# Side chain edits in a minibinder against a Comamonadaceae response regulator

The target is a DNA-binding response regulator from Comamonadaceae, and the sequence used here may cover just one domain of it.

Target sequence: MTRIYLIEDNPLIAATVTDGLQAFSECDVVGIATTADEAIHWLEANPEAWDAAVIDVFLAKGNGLTVANYLKQNKSRNQRTVVLMNYASSEVREGAQSAGVDAVFDKSLQLDAFYDFCKTLNLSAAR

The site combines a largely hydrophobic helical surface (L12, I13, T16, V17, F24, L111, Y115) with loops carrying D9, N10, F58, N86, Y87 and K107 through L109.

The binder is a helical protein of 90 residues, starting from this sequence: SGEKEVKELVKGAVEAKKYLDENKDRLEGTEEYRRKVEEIQFLLAAIIKTLKKYGVKITEEDFALILYYHEGLDEDTEKLIKELKEIYKQ

Predicted structure:
């Protein structure tokens, strides 16, 4: 089962995404960060504990692209990064592409596509 | 259960709009306002996904609450409400 590290500062959204990942994607959330600094600290301490990071770029404290850039330099090739956020500007999309993010989904309009993508990660995680 | 999850999501969407209404003068035009509207949009999308996935029904009371609080909020919310109305008619 794919292990997700979630970076999301809204507790109701985080809980809803956690439940949806389990119910619709067969993925388990192994940790949640509410700030970029918290995320980087956890990822630094737990380099093998996760398979994909799901990142909201617009955090109340910090910029989720900072986490994506950290991961570009520090993750394993088999670990994935996914942006899940409301309405991404062209600047954010360029930043995500530069950070090597595997996919970007609109949190409200592409929620189904996000869960479908995450379900496919189980196929990639299979031996 | 899917019904319990829908009720919690409806409660969250209603509380978020109440917060905007109670703080309208302070929040209008701010990033906090925008983020709260995005929270509402997400919660409506999550309700729709849950209803479709599990084949559960939203109660008449919860549907009325969603319409009362969220109709007219913005164009993206209106799209989600239109989809919810189509599901409810079924």
């Amino acid at each position: 089962m794919t292990r997700i590290y979630l970076i999301e500062d809204n507790p109701l959204i985080a809980a809803t995404v956690t439940d949806g990942l389990q119910a619709f994607s067969e993925c388990d959330v192994v940790g949640i960060a509410t700030t970029a600094d918290e995320a980087i600290h956890w990822l630094e301490a737990n380099p093998e504990a996760w398979d994909a990071a799901v990142i909201d770029v617009f955090l109340a404290k910090g910029n989720g692209l900072t986490v994506a850039n950290y991961l570009k330099q520090n993750k394993s090739r088999n670990q994935r990064t996914v942006v899940l956020m409301n309405y991404a500007s062209s600047e954010v999309r360029e930043g995500a592409q530069s950070a090597g993010v595997d996919a970007v989904f609109d949190k409200s309009l592409q929620l189904d596509a996000f869960y479908d993508f995450c379900k496919t990660l189980n196929l990639s995680a299979a031996r | 259960s899917g019904e319990k999850e829908v009720k919690e999501l409806v409660k969250g969407a209603v509380e978020a709009k109440k917060y905007l209404d109670e703080n309208k003068d302070r929040l209008e035009g701010t990033e906090e306002y925008r983020r709260k509207v995005e929270e509402i949009q997400f919660l409506l999308a999550a309700i729709i996904k849950t209803l479709k996935k599990y084949g559960v029904k939203i109660t008449e009371e919860d549907f009325a609450l969603i319409l009362y609080y969220h109709e007219g909020l913005d164009e993206d919310t209106e799209k989600l409400i239109k989809e919810l109305k189509e599901i409810y008619k079924q």

Each variant is built on the working design, meaning the best one so far, and compared with it. All structures and outcomes here come from computational prediction, and none is measured.

## 1. G12H

Binder G12, in helix 1, only grazes the target's L12. With histidine there, the variant outperforms the starting design in silico by a wide margin and becomes the working design. H12 rests against target L12, while binder E39 loses its contact with target I13. The likely gain comes from covering an exposed leucine, and histidine may also suit the helix better than flexible glycine.

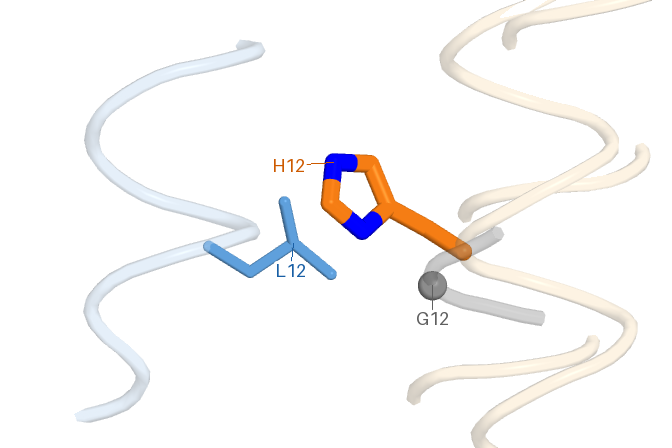
G12H beside target L12, with the old side chain in gray, the new one in orange and target residues in blue. Here and below, any dashes link polar atoms that lie close in one sampled model; the discussion ignores those that don't recur across predictions.

## 2. E38K

Binder E38, in helix 2, lies against target N86, and this edit reverses its charge. The variant underperforms badly in silico and is dropped. Its placement on the target is too uncertain to read contacts from. One possibility is that a positive charge is unwelcome one turn from the binder's own R35, at a site that also contains target K107.

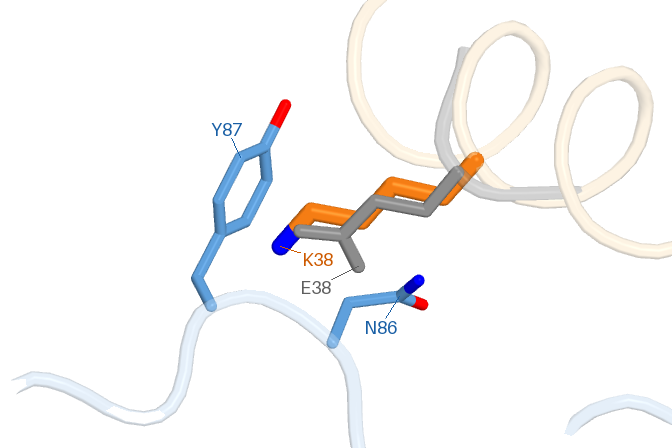
E38K with target N86 and Y87.

## 3. H12Y and F42L

Binder H12 covers target L12. Binder F42, in helix 2, nestles among target I13, T16, V17, K107 and L111 and makes a backbone hydrogen bond to S108. Changing both gives a variant that heavily underperforms in silico, so neither edit stays. No reliable binding arrangement emerges. Leucine may underfill the phenylalanine's pocket, but the larger ring at position 12 could also be responsible.

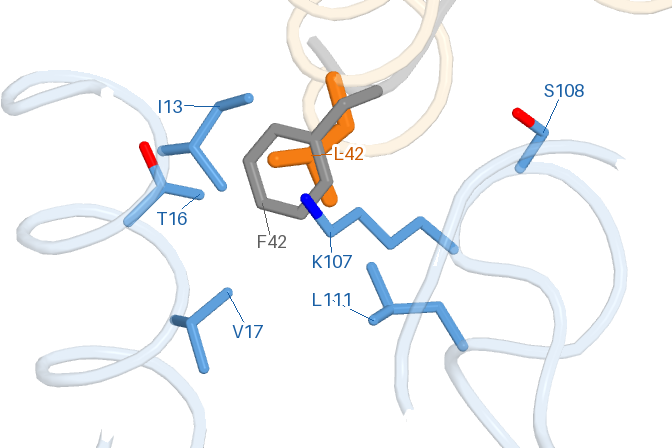
F42L among target I13, T16, V17, K107, S108 and L111.

## 4. E38P

Proline replaces binder E38, the helix 2 residue next to target N86. The variant is on a par with the working design in silico, and E38 stays. P38 still contacts N86, which suggests that this contact does not need a negative charge. Proline usually strains a helix, but no net cost shows here.

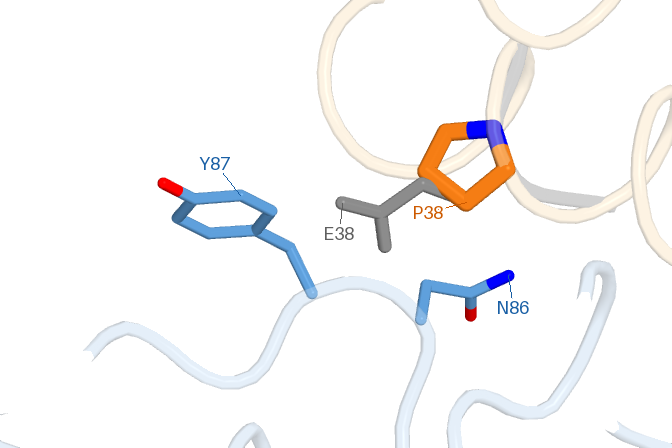
E38P next to target N86 and Y87.

## 5. L80S

Binder L80, in helix 4, leans on target L109. The serine variant underperforms in silico and is set aside. S80 has no consistent contact with the target, and binder D76 meets L109 instead. A small hydroxyl and a carboxylate are probably poor substitutes for a leucine when the surface to be covered is hydrophobic.

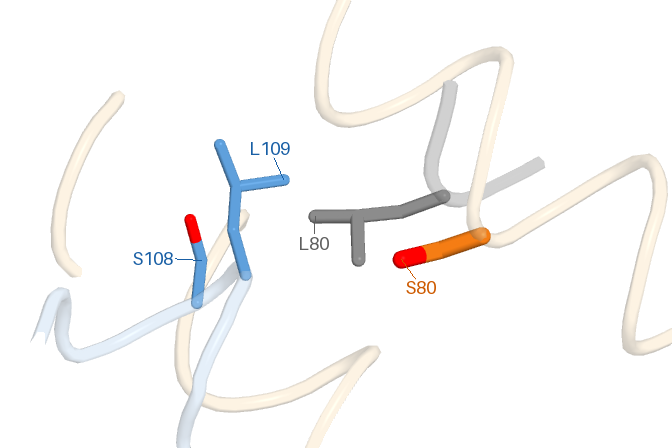
L80S with target S108 and L109.

## 6. Q41Y

Binder Q41, in helix 2, brushes target N86 and S108. Tyrosine here greatly underperforms in silico, so the working design keeps glutamine. The prediction cannot place this variant with confidence. A rigid aromatic ring may be too large for the space beside these loops, since a light contact need not mean there is spare room.

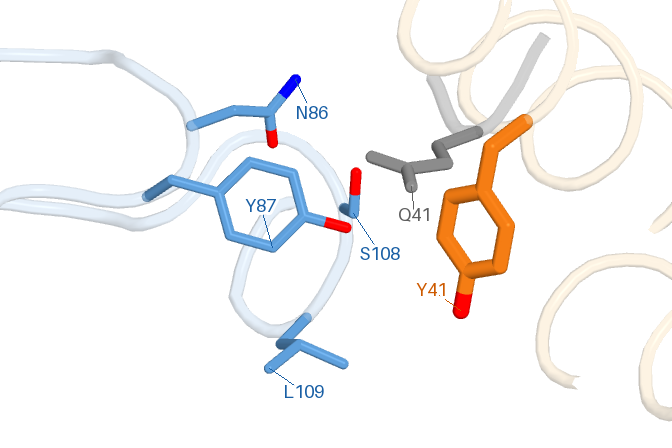
Q41Y with target N86, Y87, S108 and L109.

## 7. K53A

Binder K53, in helix 2, touches target F24 and sits near the positive charge of target K119. Trimmed to alanine, the variant outperforms the working design in silico, and K53A is carried forward alongside G12H. A53 still reaches F24. The edit plausibly removes repulsion between the lysines while leaving a methyl group to meet the aromatic ring.

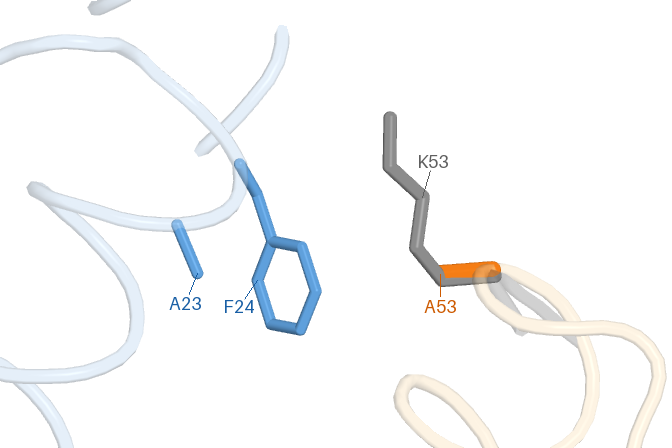
K53A beside target A23 and F24.

## 8. E38K and F42Y

Binder E38 borders target N86, while binder F42 fills the pocket lined by target I13, T16, V17, K107 and L111. In silico, the double edit underperforms by a large margin and is discarded. There is no trustworthy model of its contacts. Burying a tyrosine hydroxyl could be costly, but E38K alone already does serious harm in variant 2, so this says little about F42Y.

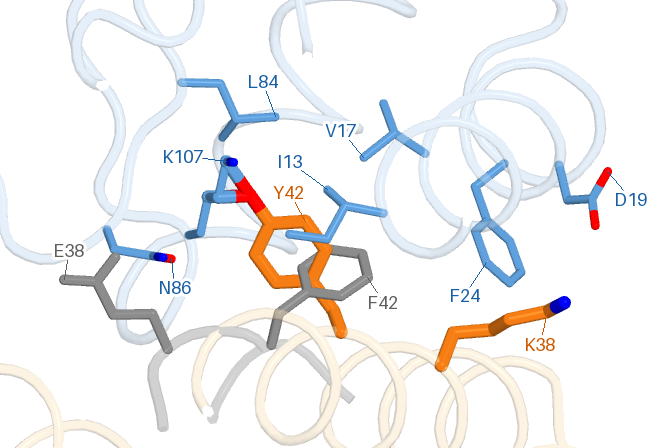
F42Y and E38K with target I13, V17, D19, F24, L84, N86 and K107.

## 9. L9I and F42D

Binder L9, in helix 1, makes glancing contact with target T16, and binder F42 occupies the pocket around target I13, V17 and L111. This pair underperforms severely in silico, leaving the working design unchanged. Where the variant would sit is unclear. Aspartate is the likelier culprit, because it puts a charge where an aromatic ring meets nonpolar side chains, although the edits are not tested separately.

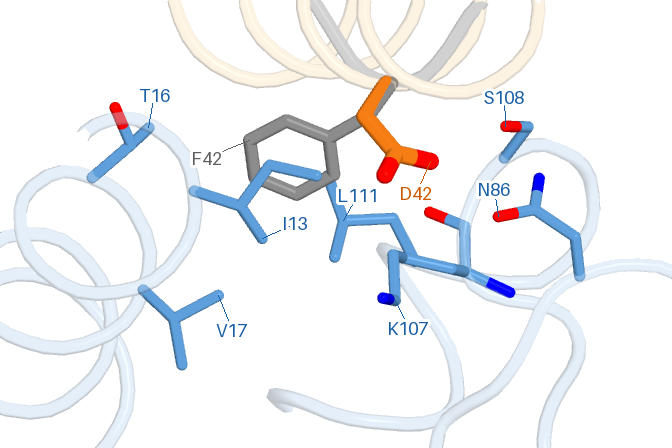
F42D, overlaid on the earlier design's pose, with target I13, T16, V17, N86, K107, S108 and L111.

## 10. Q41N and D76I

Binder Q41 skims target N86 and S108, and binder D76, in helix 4, only just reaches target L109. Together the edits outperform the working design in silico, and both are kept.

N41 lightly touches target Y87 and S108. I76 settles against target Y87 and L109, while binder L80 loses its contact with L109. Replacing a carboxylate with a branched hydrocarbon should suit these aromatic and aliphatic partners, in line with variant 5, but this comparison alone cannot divide the credit.

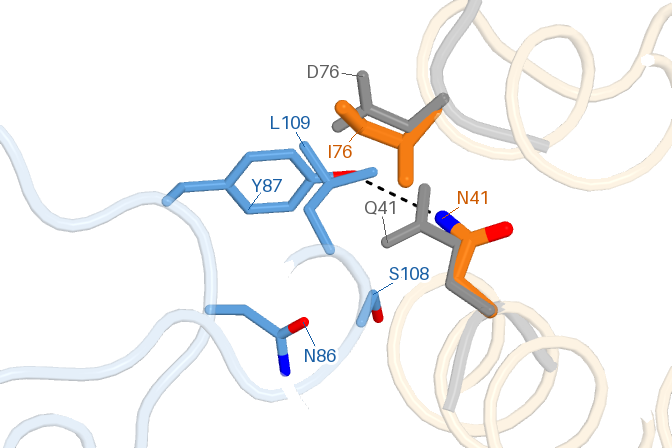
D76I and Q41N with target N86, Y87, S108 and L109.

## 11. E38D

Binder E38 now contacts both N86 and Y87 on the target, and aspartate shortens it by one methylene. The result is roughly a tie in silico, so glutamate remains. D38 keeps the same partners and the same charge, which suggests that the extra reach of glutamate matters little.

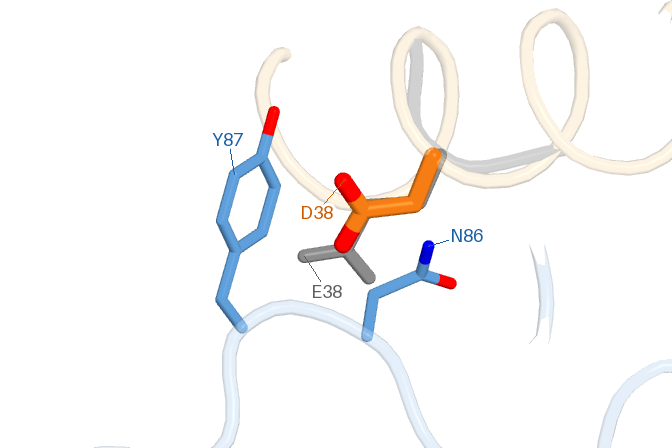
E38D beside target N86 and Y87.

## 12. E39S

Binder E39, in helix 2, forms a hydrogen bond with target N10. With serine in its place, the variant strongly underperforms in silico and is not kept. The binder adopts a different pose, in which S39 lies against target S108. Serine is probably too short to reach N10 from the original position, and that hydrogen bond may help set the binder's orientation.

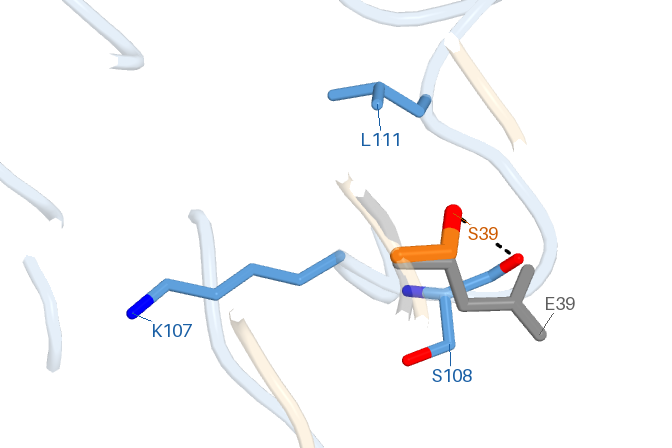
E39S with target K107, S108 and L111, the earlier binder superimposed on the variant's pose.

## 13. A53L

Binder A53 contacts target F24, and leucine puts a larger hydrophobic group there. The variant underperforms sharply in silico, so alanine stays. L53 still meets F24, but the neighbouring binder Y54 loses its own contact with that ring. Leucine may crowd out the tyrosine, in which case alanine's advantage over lysine could reflect size as well as charge.

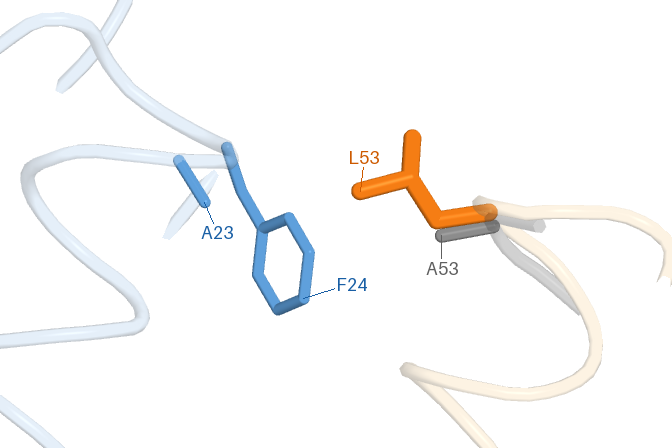
A53L beside target A23 and F24.

## 14. V10I and N41Q

Binder V10, in helix 1, has no persistent target partner, and binder N41 sits at the fringe of target Y87 and S108. The variant about matches the working design in silico, and neither edit is adopted. I10 likewise makes no lasting contact, while Q41 again brushes target N86 and S108. Restoring glutamine costs nothing evident, which points to D76I as the main contributor in variant 10, unless V10I masks a loss.

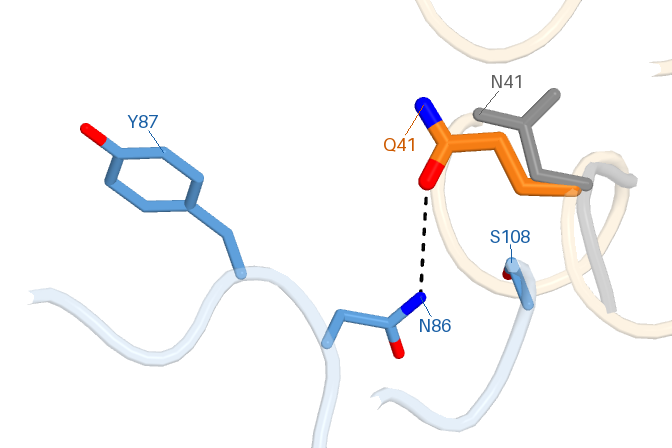
N41Q with target N86, Y87 and S108.

## 15. E38K

Lysine again replaces binder E38, this time in a design where the glutamate touches target N86 and Y87. It underperforms in silico by a wide margin and is rejected. K38 keeps the N86 contact but loses Y87. Since proline and aspartate are tolerated here, positive charge, perhaps combined with length, is a likelier cause than loss of the acid.

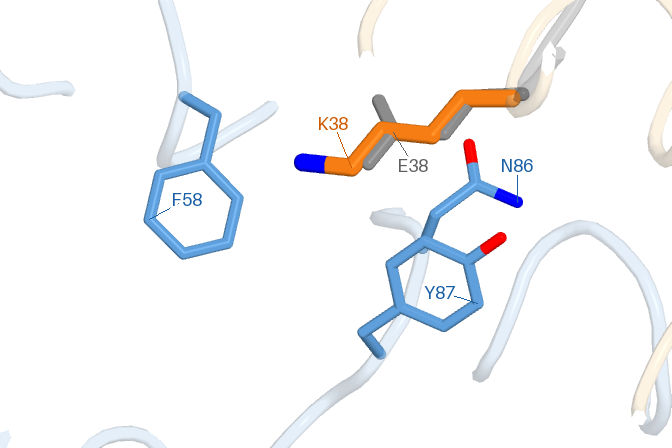
E38K with target F58, N86 and Y87.

## 16. E38W

The same binder glutamate, against target N86 and Y87, becomes tryptophan. This variant underperforms in silico, though less severely than the lysine, and E38 is retained. W38 contacts target F58 and N86 but no longer Y87. The bulky ring seems to fit these loops less well, and reaching a new aromatic partner apparently does not compensate.

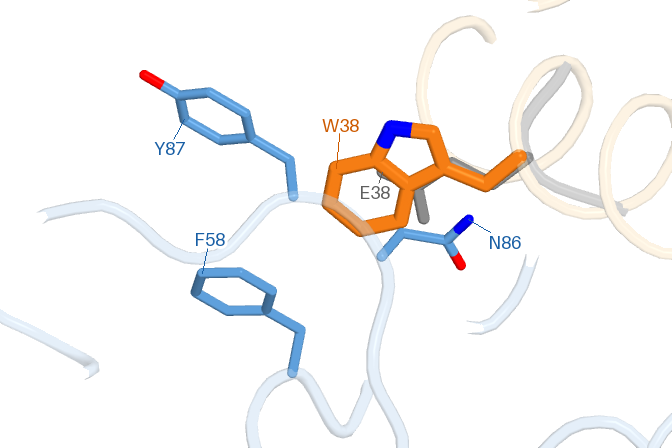
E38W with target F58, N86 and Y87.

## The final design and what the target wants

The best design overall is variant 10, which carries G12H, Q41N, K53A and D76I. It far outperforms the starting design in silico, and its interface is predicted with confidence.

Final sequence: SGEKEVKELVKHAVEAKKYLDENKDRLEGTEEYRRKVEEINFLLAAIIKTLKAYGVKITEEDFALILYYHEGLDEITEKLIKELKEIYKQ

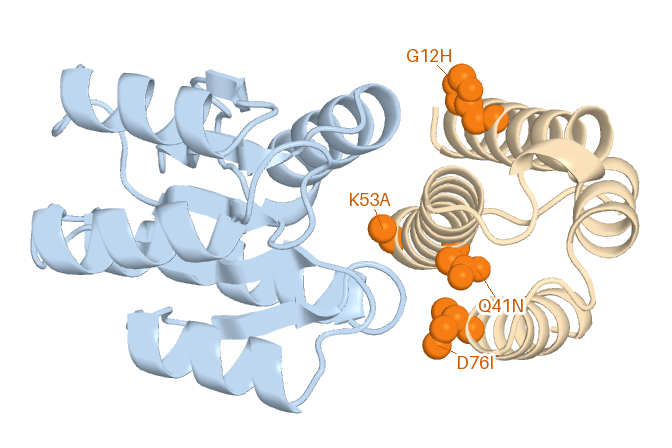
The final complex, with the target in pale blue, the binder in pale orange and side chains that differ from the start as orange spheres.

The predictions favor an interface built on binder helix 2, with F42 in the pocket formed by target I13, T16, V17, K107 and L111. Every variant that replaces this phenylalanine does far worse, although each carries a second edit. Beside it, glutamate is favored at binder position 39, where it hydrogen bonds to target N10. The model also shows salt bridges from binder R35 and K49 to target D9 and D112 respectively, and a hydrogen bond from binder D74 to target Y87, but no variant tests these.

Around that core, the predictions favor covering hydrophobic target residues with side chains of fitting size: histidine at binder position 12 against L12, alanine at 53 with Y54 against F24, and a nonpolar residue such as isoleucine at 76 against Y87 and L109. Binder position 38 accepts glutamate, aspartate or proline, and position 41 appears to accept asparagine or glutamine.

On the binder side, the predictions argue against lysine or tryptophan at 38, serine at 39, tyrosine at 41, and lysine or leucine at 53. They also disfavor leaving target L109 without a hydrophobic partner.